Biochemist: A loop histidine stands out at this site on the target, a metal dependent phosphohydrolase from Halobacteria.

The target's sequence is: MVDSQAGSGRIETYSGCGFDVFDPDPDDVRLLDIAAGLAHACRFGGHCRRFYSVAHHSIHVSRELPADSPRLQLLGLLHDAGEAYVGDVPRPLKARFESFERVEERVLDAVWTAFDIEPPTDDEWDRVMAADDRLLAYEADRILEDGSWAGRAPDLEYDLRSDSFDAIRERFVSRGEALLAEL

The 65-residue minibinder starts as: MSAGEEWRLLRRQPPANPELRQLYLQELDRLEALAYAMLRHGEISEEDGRELIRMLRQYIREARQ

Structural biologist: That is His47, which meets the binder's first helix and the following loop. All structures and outcomes here are computed predictions, with no binding measured. Each round is compared with the reference, the best design so far.

Biochemist: Assume we introduce the mutation Y59W. Is binding predicted to drop?

Structural biologist: No, it is predicted to stay about level, so the reference stands. In helix 3, tryptophan reaches target Leu93 where tyrosine has no steady partner, without evident benefit.

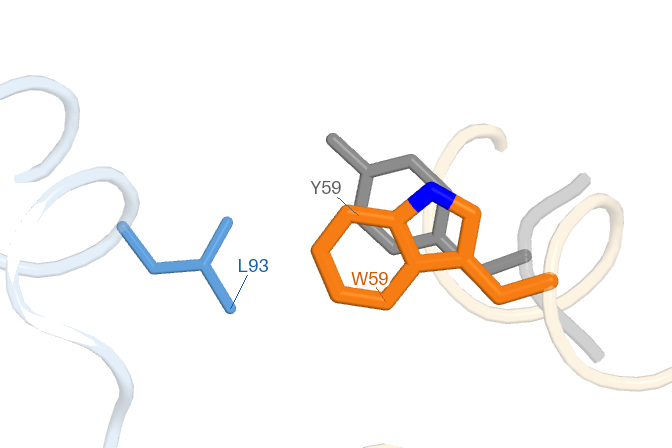
Y59W beside target Leu93, with the old side chain gray, the new one orange and the target blue. Only one of the repeated predictions is pictured each time, with dashes for its possible hydrogen bonds; the text follows the consensus of the predictions, so the two can differ.

Biochemist: Will the target be bound less tightly after M1P+L20Y?

Structural biologist: No, about equally tightly in the prediction, and neither is kept. In helix 2, Tyr20 retains target Phe51, hydrogen-bonds to its backbone and adds Gly46 and Arg50. Pro1, however, gives up methionine's contact with target Trp149, so the effects may cancel.

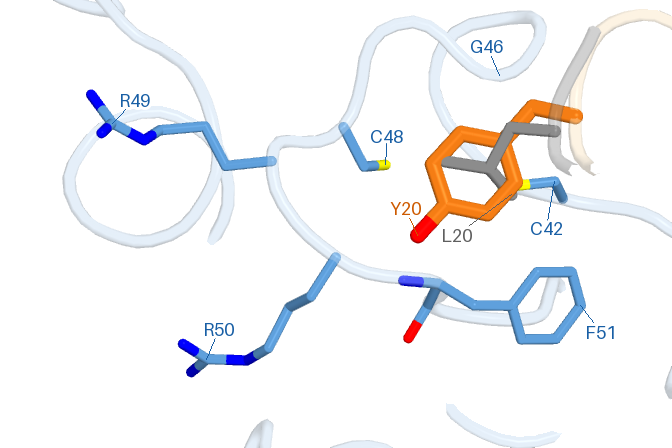
L20Y among target Gly46, Arg50 and Phe51.

Biochemist: Tell me whether L31Y raises binding.

Structural biologist: It doesn't; it lowers predicted binding, so leucine stays. That helix 2 leucine rests on target Val89, while tyrosine spreads across Gly87 to Pro90 and hydrogen-bonds to the backbone there. The added contacts don't explain the decline.

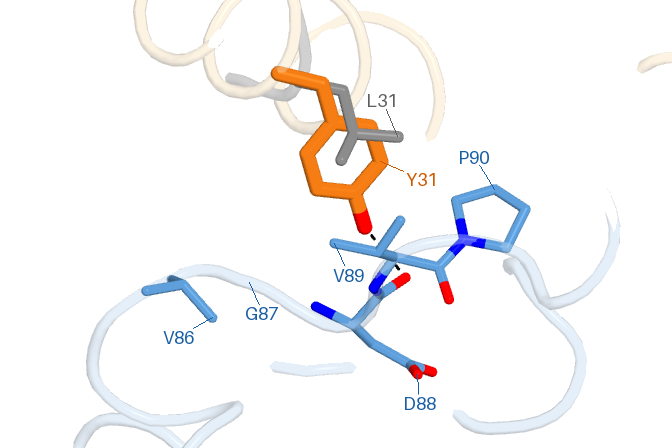
L31Y alongside target Val86 through Pro90.

Biochemist: I'm thinking about L23N+I44S. Worth it?

Structural biologist: Probably not; binding is predicted to fall, and both are dropped. Asn23 in helix 2 loses leucine's packing against target Phe51, and Ser44 in the next loop only grazes target Ser99, which isoleucine leans on. Lost nonpolar contact at either position could be responsible.

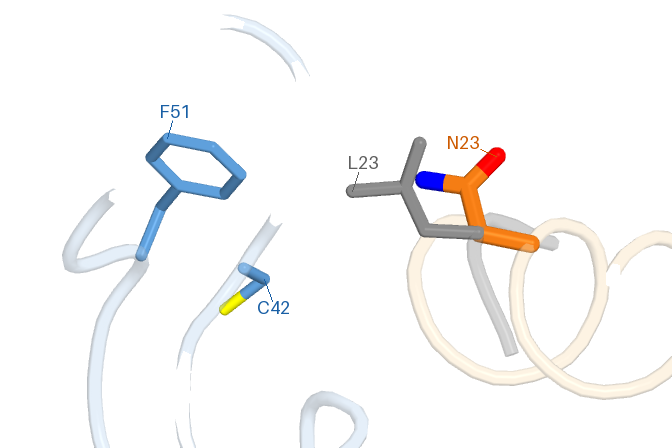
L23N near target Cys42 and Phe51.

Biochemist: Does R11N+M38A reduce how well the binder holds on?

Structural biologist: Yes, the modelled hold is reduced, so the reference stays. Asn11 in helix 1 hydrogen-bonds to target His47, which arginine hardly reaches. But Ala38 in helix 2 keeps only target Phe22, losing Ser99 and Phe100, which suggests that methionine's length is useful.

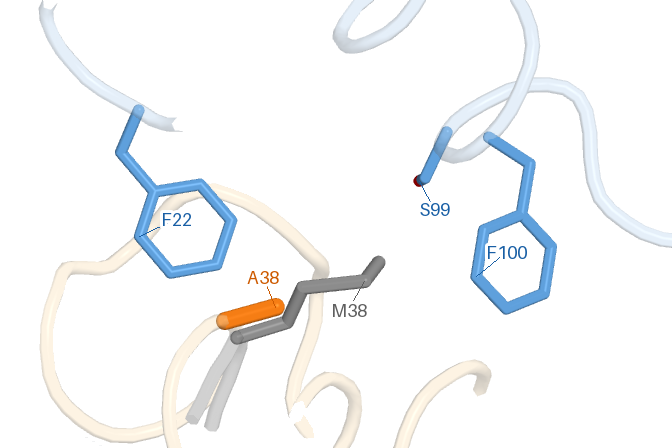
M38A with target Phe22, Ser99 and Phe100.

Biochemist: Does the binder bind better with P15F?

Structural biologist: Yes, far better by prediction, and this becomes the reference. Both loop residues lie against target Gly46 and His47, but the aromatic ring may cover them more fully, or removing proline may let the backbone settle. Nearby, binder Leu10 gains target Leu144, binder Arg11 meets His47, and binder Gln13 hydrogen-bonds to the backbone of target Glu145.

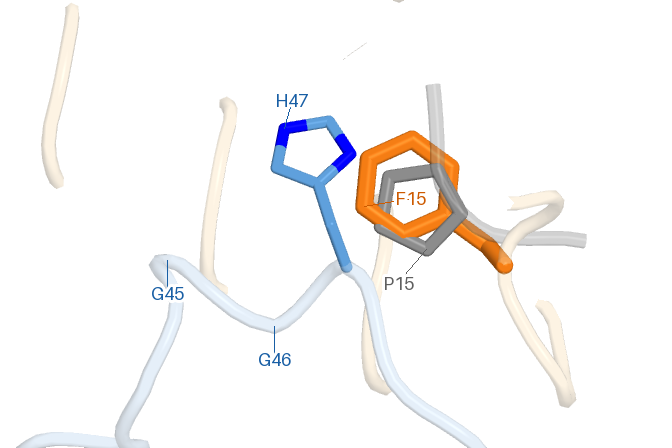
P15F beside target Gly45, Gly46 and His47.

Biochemist: Suppose A16D+R40E is added. Is binding predicted to drop?

Structural biologist: Yes, it is predicted to drop, so neither carries forward. The binder's loop residue 16 leaves target Arg49, and residue 40 in helix 2 leaves target Gly7. Neither new carboxylate finds a steady partner, and the salt bridge from binder Glu6 to target Arg91 also disappears.

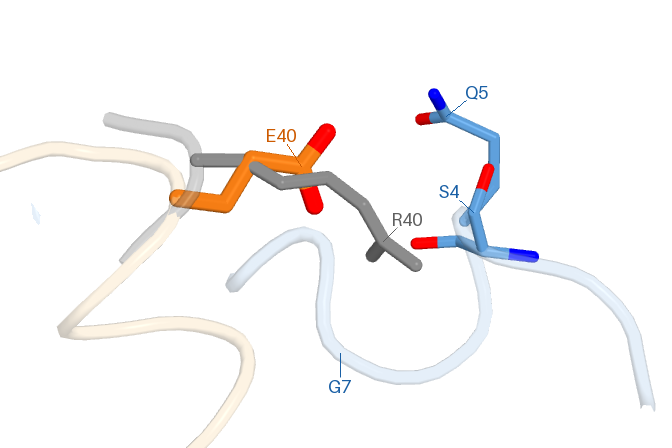
R40E near target Ser4, Gln5 and Gly7.

Biochemist: Will the target be held less tightly after P14G+E27N?

Structural biologist: No, more tightly, the prediction says, and the pair joins the reference. Asn27 in helix 2 keeps glutamate's hydrogen bond to the backbone of target Asp88 and now also nestles against that residue. A neutral amide plausibly suits this acidic neighbor. Gly14 loses proline's contact with target Glu145 but may relax the binder's loop, so the credit can't be assigned.

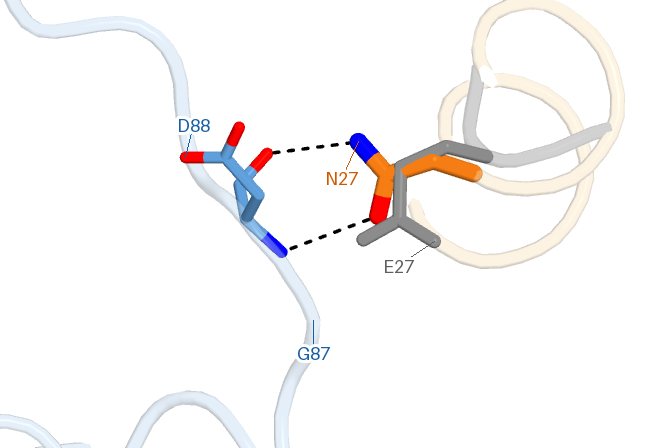
E27N with target Gly87 and Asp88.

Biochemist: Say whether Q13K+A37N raises binding.

Structural biologist: It doesn't; computed binding falls, and both are set aside. At the end of helix 1, lysine loses glutamine's hydrogen bond to the backbone of target Glu145 and merely brushes that acidic loop. Binder residue 37 touches target Phe22 either way, though a polar amide may suit the ring less than alanine does.

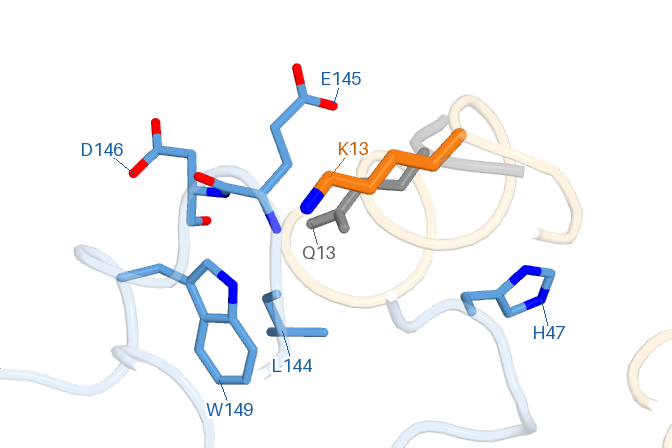
Q13K near target His47, Leu144, Glu145 and Asp146.

Biochemist: Is W7Y worth making?

Structural biologist: Not for binding; little change is expected, so tryptophan stays in helix 1. Tyrosine loses target His47 but still covers Pro90 and Pro92, where a smaller aromatic ring seems sufficient.

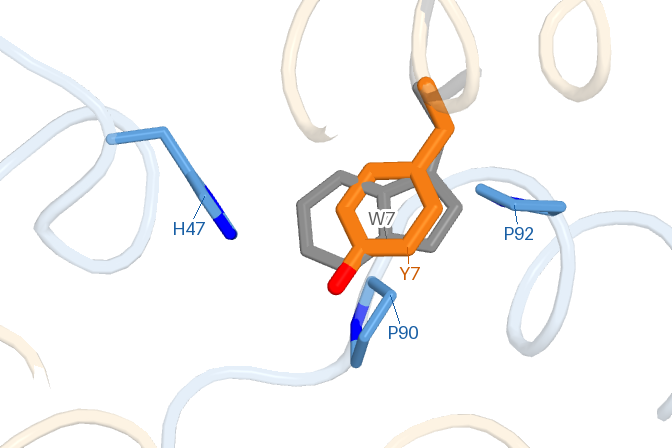
W7Y with target His47, Pro90 and Pro92.

Biochemist: Does I44K+L52E loosen the binder's hold?

Structural biologist: Yes, the predicted hold is greatly reduced, and both are discarded. Lys44 still touches target Ser99. Glu52 in helix 3 loses target Leu93 and, despite a new hydrogen bond to Ser99, remains against Phe97 and Phe100. Burying a charge among those rings is probably costly, though lysine may contribute.

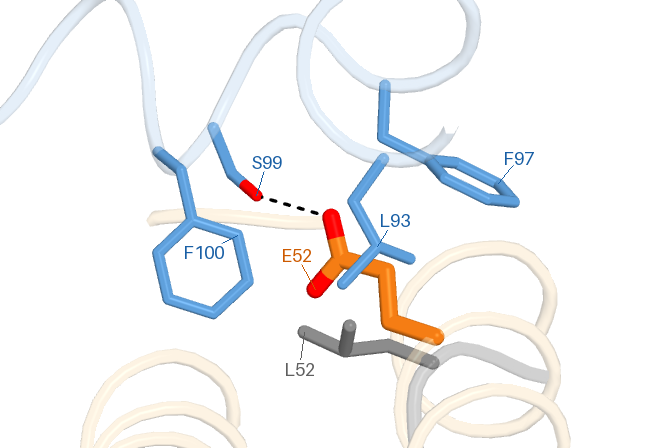
L52E among target Leu93, Phe97, Ser99 and Phe100.

Biochemist: Is binding better with A33N+Y59F?

Structural biologist: No, it is modelled as about the same, leaving the reference unchanged. Position 33 in helix 2 has no lasting target contact either way. Binder Tyr59 by now rests on target Leu93, as does phenylalanine, so the hydroxyl looks dispensable.

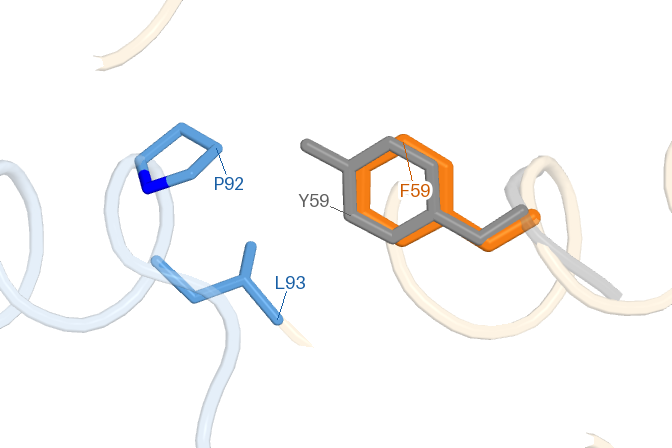
Y59F beside target Pro92 and Leu93.

Biochemist: Assume L10F+R40Q goes in. Is a drop in binding predicted?

Structural biologist: Yes, a drop is predicted, so neither stays. Phe10 keeps leucine's target partners, Phe44, His47, Leu144 and Trp149, and its backbone hydrogen-bonds to His47. Yet binder Trp7, Leu9 and Gln13 lose contacts, perhaps because the larger ring shifts helix 1. Gln40 also retreats from target Gly7.

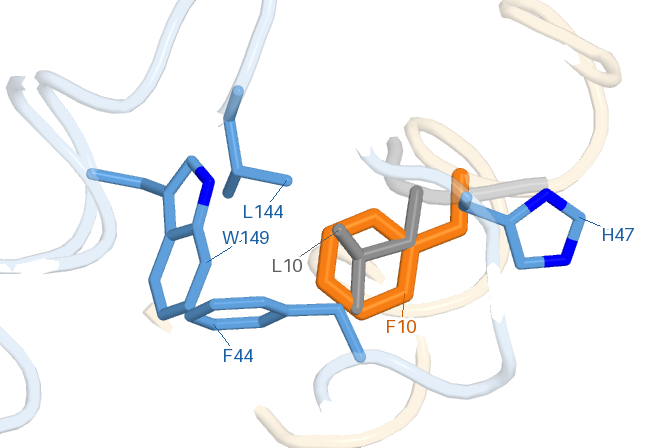
L10F among target Phe44, His47, Leu144 and Trp149.

Biochemist: Will the target be bound less tightly after N27D+Y59R?

Structural biologist: Yes, far less tightly by prediction, so the reference holds. Asp27 loses both the hydrogen bond and the packing with target Asp88, plausibly through charge repulsion. Arg59 abandons target Leu93, which the aromatic side chains reach. Either loss could matter.

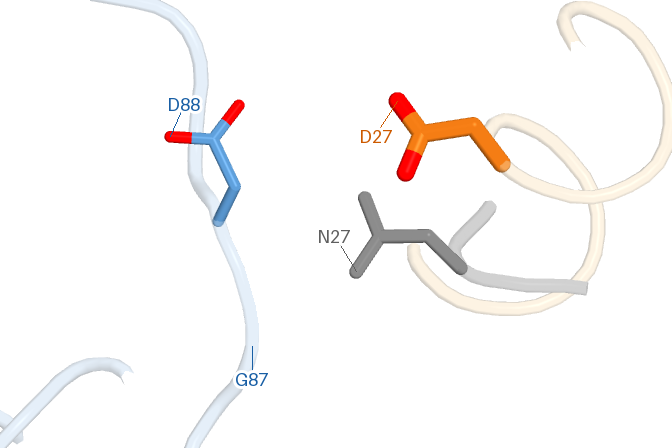
N27D near target Gly87 and Asp88.

Biochemist: Tell me whether L10I+L52A raises binding.

Structural biologist: It does in the prediction, and both enter the reference. Ile10 releases target Leu144 but keeps Phe44, His47 and Trp149, while Ala52 releases target Leu93 but keeps Phe97 and Phe100. Binder Gln13 gains target His47 and Leu144, and binder Tyr59 gains target Pro90. The helices may seat more comfortably, though neither mutation is tested alone.

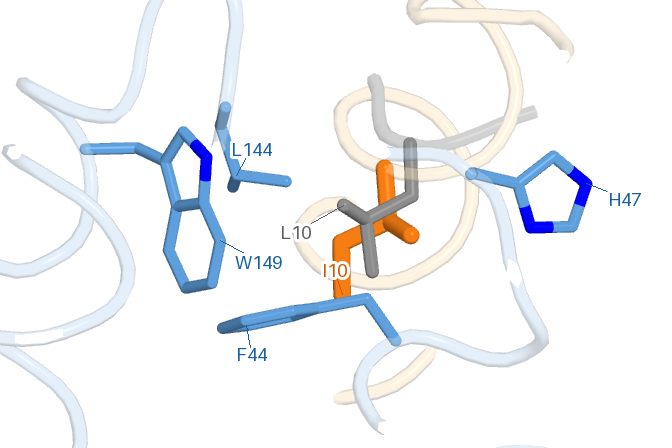
L10I with target Phe44, His47, Leu144 and Trp149.

Biochemist: Which design comes out best overall?

Structural biologist: The one carrying L10I+P14G+P15F+E27N+L52A, which has a confidently modelled interface and is predicted to bind far better than the start.

Its sequence is: MSAGEEWRLIRRQGFANPELRQLYLQNLDRLEALAYAMLRHGEISEEDGREAIRMLRQYIREARQ

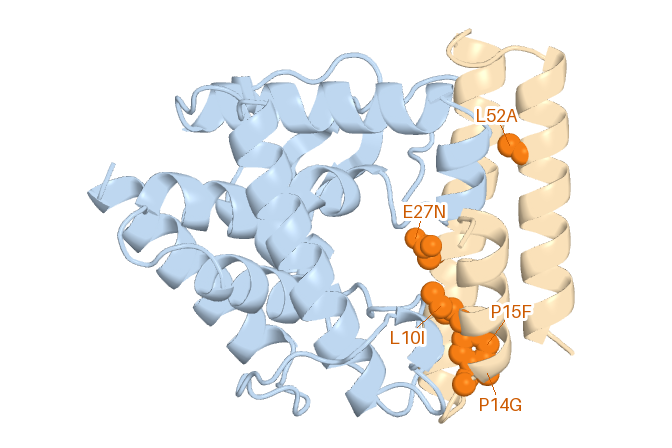
The whole final complex, with the target pale blue, the binder pale orange and side chains that differ from the start as orange spheres.

Biochemist: So what does this target want from a binder?

Structural biologist: Around target His47, the predictions favor phenylalanine at binder position 15, the clearest single gain. They also favor an aliphatic side chain at 10, an aromatic at 7 and glutamine at 13 to bond with the target's backbone. In helix 2, they favor leucine at 23 against target Phe51, leucine at 31 against Val89, and methionine at 38 spanning Phe22 and Phe100. Neutral asparagine at 27 suits target Asp88, at least together with glycine at binder 14. Helix 3 fares best with a nonpolar residue at 52, where alanine suffices, and an aromatic at 59 by target Leu93.

They disfavor tyrosine at binder 31. On the less certain evidence of paired mutations, they also disfavor a bulky ring at 10, trimming the nonpolar contacts at 23 or 38, and especially acidic side chains facing target Asp88 or the rings of Phe97 and Phe100.